The target is a carrier domain-containing protein from Brevibacillus, possibly just one domain of it. Its site is a mostly helical surface with adjoining loops, where hydrophobic side chains lie among acidic and small polar ones.

Target sequence: MGTTNSADYGLVIKNDLAEIIKSHYGQEVDPASISNDLDIIKQYNLDSIVIMELLVTIEKRFDIQIEDDELSSELVRTIHTVVTYIQSKKR

Starting nanobody (VHH): QVQLVESGGGLVQPRGSLRLSCAASGFTKSPWAMSWYRQAPGKEREMVSTINIALDIINYSDSVKGRFTISRDNAKNTVYLHMNSLKPEDTAVYYCNAFRRDLNPWGQGTQVTVSS

Here is the predicted structure of the unmutated complex.
């Protein structure tokens, strides 16, 4: 199942993030409350494994491959950053 | 077949030290991250420390900060956990984990027991 625009991408990523946070930290997060410009790494104190799991989840969700030399915590700093990166890989 | 082999566990007195090793083999490309977890009797498994090679980040749980140090031998896909100032609550089976995309193997664990 794919998404067709940036608003859809953002919501899908927020849902995936909430599930990962619940799975790793036991914290309940309402995806709709996550601002696109929020620093999610700081807000949720994401450790580096959770960041990598989010990146892999994004790869699978959007059918893209993040190259080893592109891997960076900055890719997931905000929902906006993730959406922008996905759009760049799909062109 | 990818494998992780832990070693270095044992019995140690309070305030003592141990060095755990985890050797990874069978990976065609190096792991993105390697971690130590531990599980005490009757408790959930918890993260102790992670060295994320891909992101160049090291993390420690609050319970071990300042006492444990994770390091890596870049040539050998081996990570170490240097455990100092050991306490009875550090008693657990310590597991090594590696992570690379769809590979997430675990070792069999090594027992650490801290008692006088």
């Amino acid at each position: 199942m794919g998404t067709t625009n940036s608003a859809d991408y953002g919501l899908v990523i927020k849902n995936d993030l909430a599930e990962i946070i619940k799975s790793h930290y036991g914290q309940e997060v309402d995806p709709a409350s996550i601002s696109n410009d929020l620093d999610i790494i700081k807000q949720y104190n994401l450790d580096s494994i959770v960041i990598m799991e989010l990146l892999v989840t994004i790869e699978k969700r959007f059918d893209i491959q993040i190259e080893d030399d592109e891997l960076s915590s900055e890719l997931v700093r905000t929902i906006h950053t993730v959406v922008t990166y996905i759009q760049s890989k799909k062109r | 077949q990818v494998q992780l082999v832990e070693s270095g566990g044992g019995l140690v007195q309070p305030r003592g030290s141990l060095r755990l090793s985890c050797a990874a083999s069978g990976f065609t490309k190096s792991p993105w991250a390697m971690s130590w977890y531990r599980q005490a009797p009757g408790k959930e498994r918890e993260m102790v420390s992670t060295i994320n090679i891909a992101l160049d980040i090291i993390n420690y749980s609050d319970s071990v900060k300042g006492r444990f140090t994770i390091s890596r031998d870049n040539a050998k896909n081996t990570v170490y956990l240097h455990m100092n100032s050991l306490k009875p609550e550090d008693t657990a089976v310590y597991y090594c984990n590696a992570f690379r995309r769809d590979l997430n193997p675990w070792g069999q664990g090594t027992q650490v027991t801290v008692s006088s």

Residues are numbered sequentially along each chain, not by an antibody scheme. Every structure and outcome here is computed, so a mutation's effect reflects how a model judges the interface and has not been measured.

The first step combines W32V in CDR1 with L55I in CDR2 and gives a large predicted loss against the starting design. The binder's Trp32 lies against target Met52 and Leu71 and hydrogen bonds to Asp68, while its Leu55 touches target Ile51, Met52, Leu71 and Ser72. The variant cannot be placed reliably. Both replacements are beta-branched and may fit this patch poorly, but their effects can't be separated.

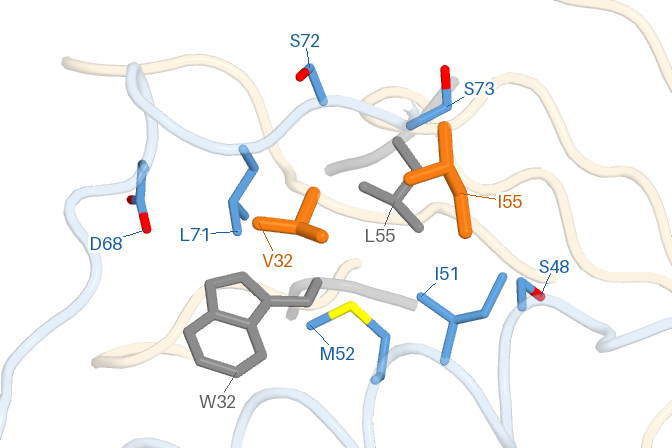
W32V and L55I near target Met52, Asp68 and Leu71, with old side chains gray, new ones orange and target residues blue. Only one of the repeated predictions is pictured each time, with dashes for its possible hydrogen bonds; the text goes by what most predictions agree on, which may be fewer bonds.

W32Y, made on the unchanged starting design, is predicted to bind worse. Tyrosine keeps the contacts with target Met52 and Leu71 and the hydrogen bond to Asp68, so the contacts don't explain the drop. Perhaps the broader indole covers the patch more fully.

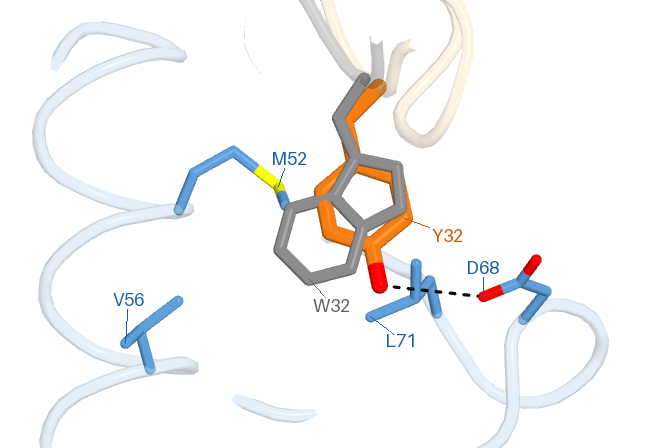
W32Y with target Met52, Val56, Asp68 and Leu71.

N52K in CDR2 brings a large predicted loss. The binder's Asn52 sits against target Ser48, hydrogen bonding to its side chain and backbone. With lysine, no dependable binding mode emerges, which suggests too little room for a long, charged side chain.

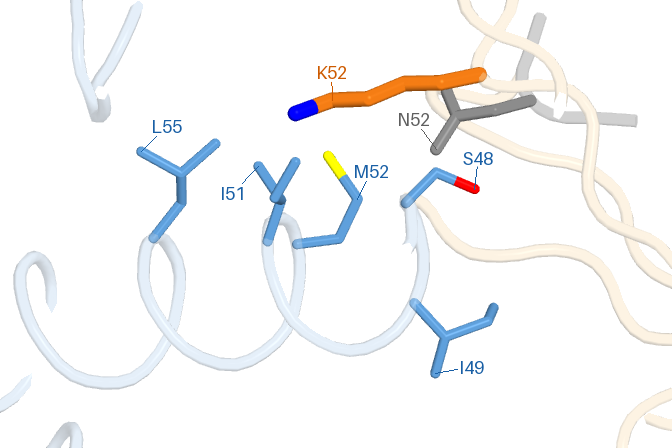
N52K with target Ser48, Ile49, Ile51 and Met52.

A54F, also in CDR2, is a predicted gain. Alanine only grazes target Met52 and Leu71, whereas phenylalanine rests against Asp68 and Leu71. The ring probably buries surface that a methyl group cannot reach. This variant becomes the current lead, and the next steps build on it.

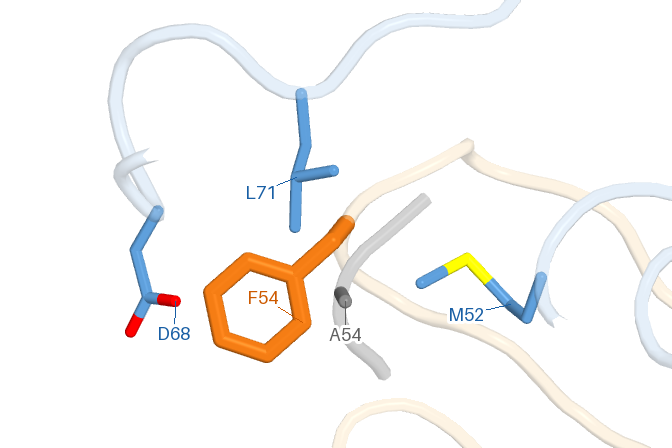
A54F with target Met52, Asp68 and Leu71.

With R101I in CDR3, the nanobody is predicted to bind much worse. Its Arg101 forms a salt bridge with target Glu59 and a hydrogen bond to the backbone of Ile66. An isoleucine side chain can supply neither, a likely reason the model finds no convincing arrangement.

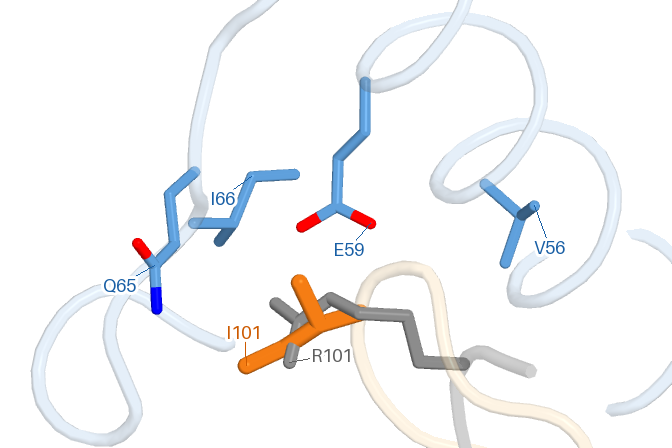
R101I with target Val56, Glu59, Gln65 and Ile66.

N59L in CDR2 produces a large predicted loss. Leucine still touches target Asp47 but lacks the asparagine's hydrogen bond to the Ser48 backbone, and the binder's Asn52 also stops resting on Ser48. A purely hydrophobic group seems ill suited to this polar edge of the site.

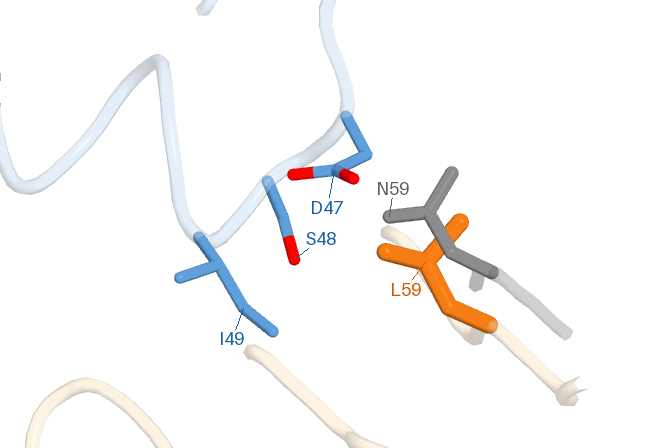
N59L with target Asp47, Ser48 and Ile49.

I57T, in the same loop, is predicted to bind worse. Threonine swaps the isoleucine's packing against target Ser48 for a hydrogen bond to it. Meanwhile the binder's Asn59 loses its hold on target Asp47 and the Ser48 backbone, so the new bond apparently costs more than it adds.

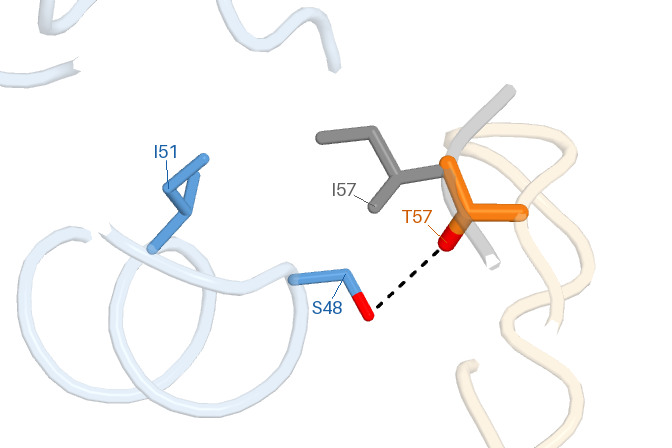
I57T with target Ser48 and Ile51.

Pairing F54V with R101S leads to a large predicted loss, and the complex is too uncertain to read. The variant gives up the ring lying on target Asp68 and Leu71 as well as the arginine that reaches Glu59 and Ile66. Either could account for the result.

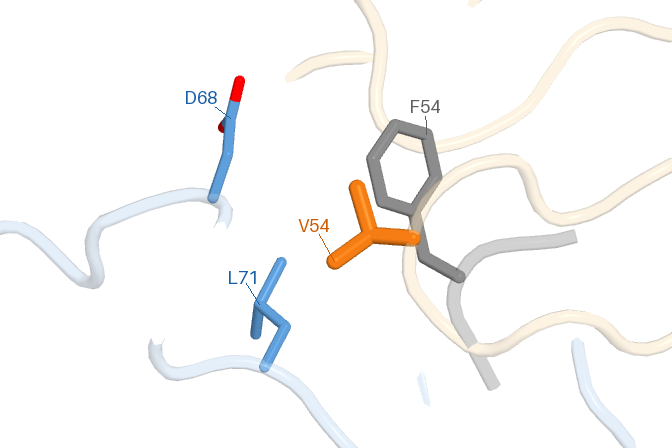
F54V with target Asp68 and Leu71.

R101Q is a predicted loss. Glutamine only brushes target Val56 and Glu59, without the salt bridge or the bond to the Ile66 backbone. It does less harm than isoleucine, perhaps because it is polar and flexible, but arginine's charge and reach both appear to matter.

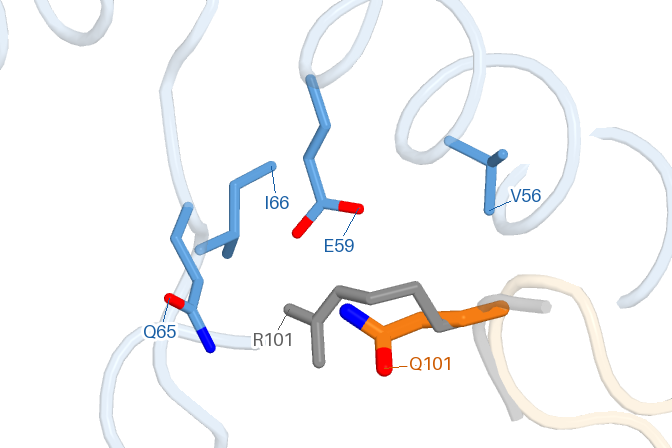
R101Q with target Val56, Glu59, Gln65 and Ile66.

The L55P variant is predicted to bind far worse. In the current lead, the binder's Leu55 nestles among target Ser48, Ile51, Met52, Leu71 and Ser72. Proline is shorter and constrains the backbone, so it may both vacate that space and distort CDR2. No trustworthy placement is found to confirm either idea.

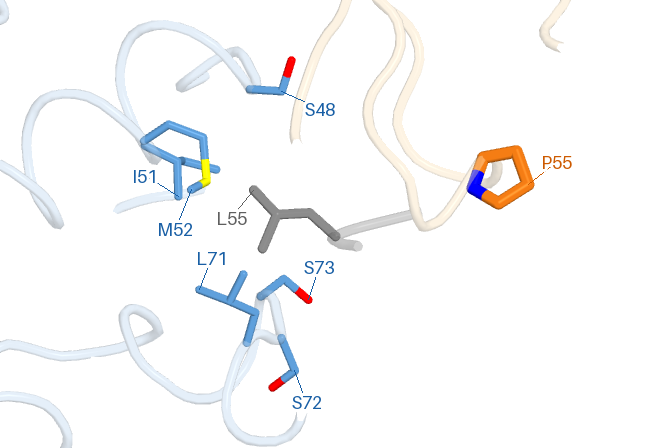
L55P, laid onto the earlier design's pose, with target Ser48, Ile51, Met52, Leu71 and Ser72.

F99L in CDR3 gives a predicted loss. Phenylalanine leans on target Met52, while leucine scarcely reaches it. Hydrophobicity alone seems insufficient, and the ring's length and flat face probably make the difference.

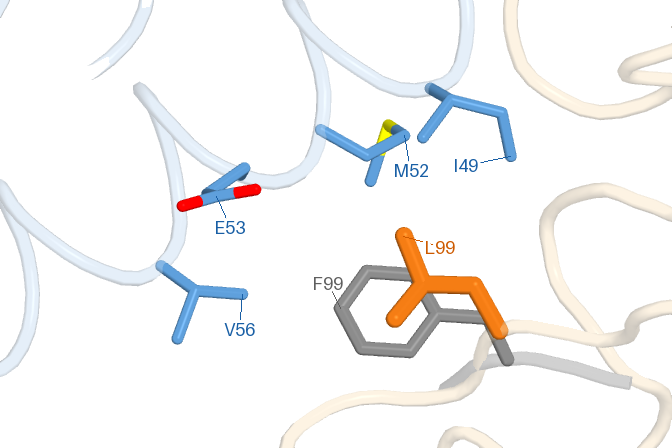
F99L with target Ile49, Met52, Glu53 and Val56.

Next door, R100H is predicted to bind much worse. The binder's salt bridge to target Asp68 dwindles to a glancing contact. Histidine is shorter than arginine and mostly uncharged at neutral pH, which likely makes it a poor partner for that carboxylate.

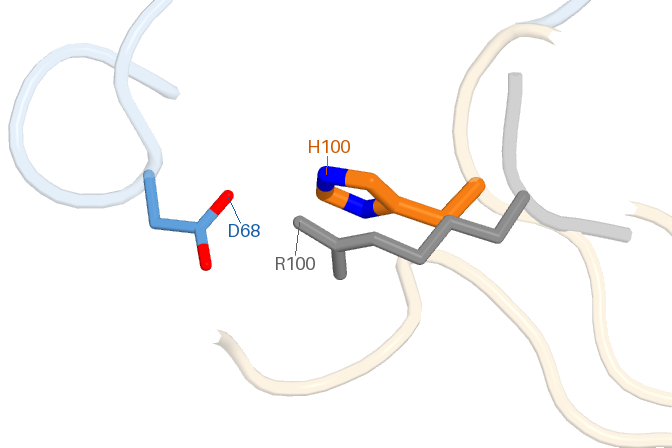
R100H with target Asp68.

F54W together with N59S yields a large predicted loss. Tryptophan meets target Asp68 and Leu71 just as phenylalanine does, but serine has no consistent target contact to replace the asparagine's with Asp47 and the Ser48 backbone. That points toward the binder's position 59, though the bulkier ring may contribute.

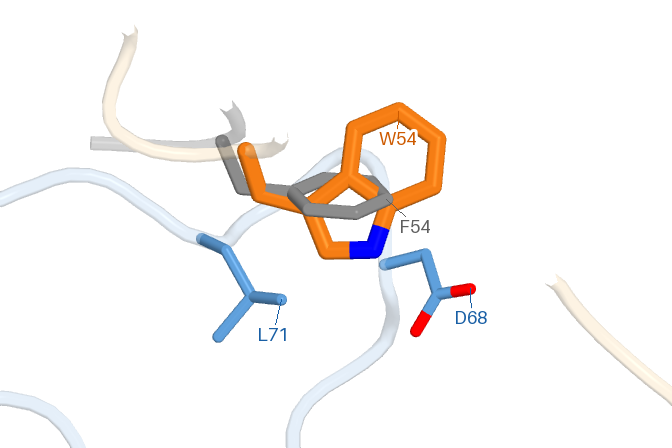
F54W with target Asp68 and Leu71.

The combination of N59K and R101D is predicted to bind far worse, and the model cannot settle on a complex. Aspartate puts a negative charge where arginine pairs with target Glu59, so repulsion is plausible. Lysine also replaces the asparagine beside target Asp47 and Ser48, and its share of the loss is unknown.

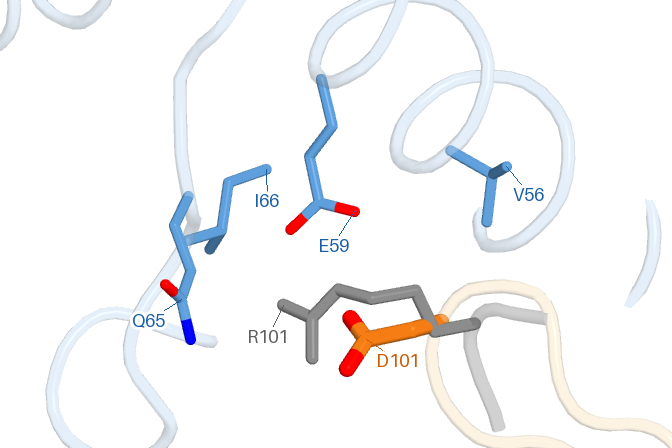
R101D with target Val56, Glu59, Gln65 and Ile66.

S35A in CDR1 with N52G in CDR2 makes for a predicted gain. Alanine settles against target Ile49, which serine hardly touches, and glycine hydrogen bonds to Ser48 through its backbone in place of the asparagine's packing. The neighbors rearrange too: the binder's Ala33 now meets target Ser48, its Thr50 meets Asp47, and its Ile57 shifts its packing from Ser48 to Ile41. The binder's Asn59 gives up its bond to the Ser48 backbone.

Smaller side chains may let the nanobody sit closer, which would fit the N52K result, but neither mutation is tested alone. Both are carried forward in what is now the current lead.

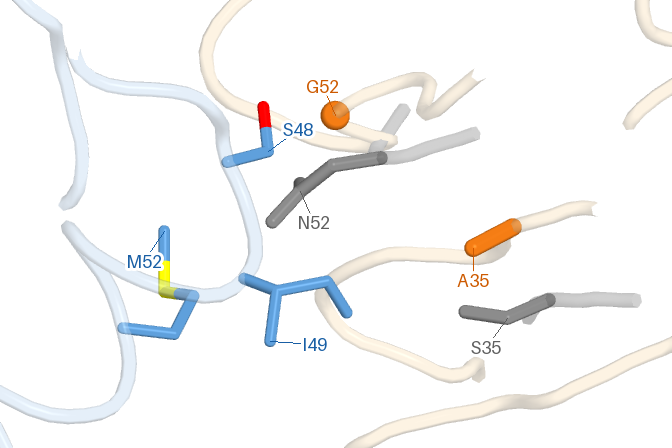
S35A and N52G with target Ser48, Ile49 and Met52.

I57D plus N59R results in a large predicted loss. Aspartate hydrogen bonds to target Ser48 but abandons the isoleucine's contacts with Ile41 and Ser73. Arginine keeps the asparagine's links to target Asn45 and Asp47 and adds bonds to the Asn45 and Leu46 backbone. Elsewhere, the binder's Trp32 loses its bond to target Asp68, and its Ala33 and Thr50 come away from Ser48 and Asp47. As with I57T, new local hydrogen bonds seem to come at the expense of the wider fit.

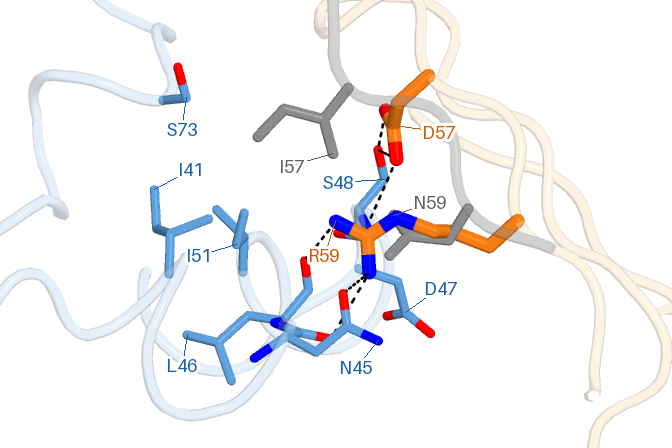
I57D and N59R with target Ile41, Asn45, Leu46, Asp47, Ser48 and Ser73.

A variant carrying W32F and R101S is predicted to bind much worse, with no reliable docking. The binder's Trp32 covers target Met52, Val56 and Leu71 and bonds to Asp68, a bond that a phenyl ring cannot make. Serine removes the salt bridge to target Glu59. Both positions are sensitive when changed singly, so both may contribute.

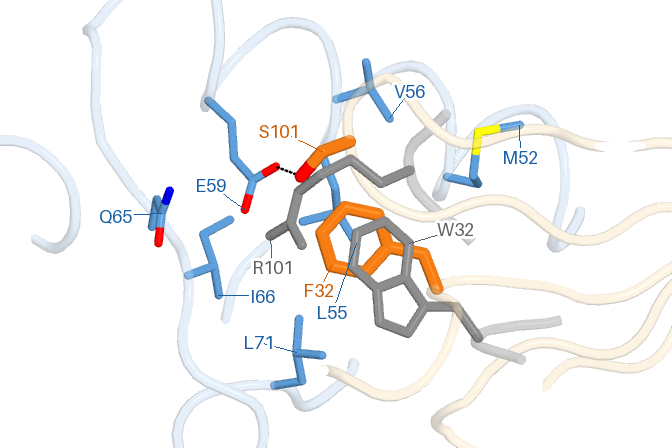
W32F and R101S with target Met52, Val56, Glu59, Ile66 and Leu71.

The best design overall carries S35A, N52G and A54F. It is predicted to bind far better than the starting nanobody, although confidence in its modelled interface is only moderate.

Final sequence: QVQLVESGGGLVQPRGSLRLSCAASGFTKSPWAMAWYRQAPGKEREMVSTIGIFLDIINYSDSVKGRFTISRDNAKNTVYLHMNSLKPEDTAVYYCNAFRRDLNPWGQGTQVTVSS

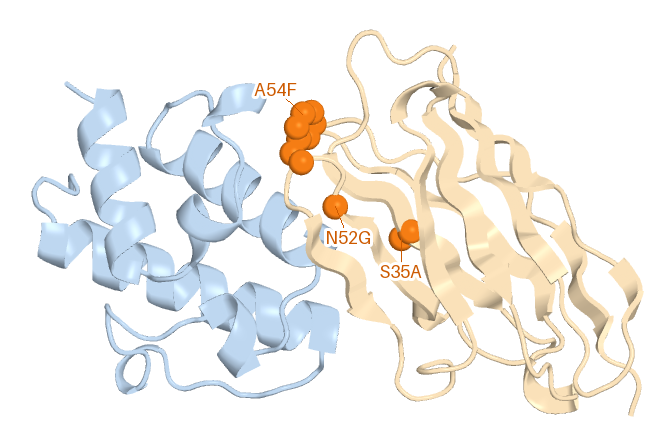
The whole final complex, with the target pale blue, the binder pale orange and side chains that differ from the start as orange spheres.

For this target, the predictions favor generous hydrophobic cover over its Met52, Val56 and Leu71, supplied by the binder's Trp32, Phe54, Leu55 and Phe99. They also favor long, positive side chains at binder positions 100 and 101, where arginines pair with target Asp68 and Glu59. Near target Ser48 and Ile49, they prefer small residues, with the binder's Ala35 and Gly52 supported as a pair. Beside these, hydrophobic Ile57 suits target Ile41, and the compact amide of the binder's Asn59 suits target Asn45 and Asp47.

They argue against shrinking the aromatics, giving up either arginine, or putting lysine at binder position 52, proline at 55 or leucine at 59. Polar replacements at 57 are also disfavored, even when they add hydrogen bonds.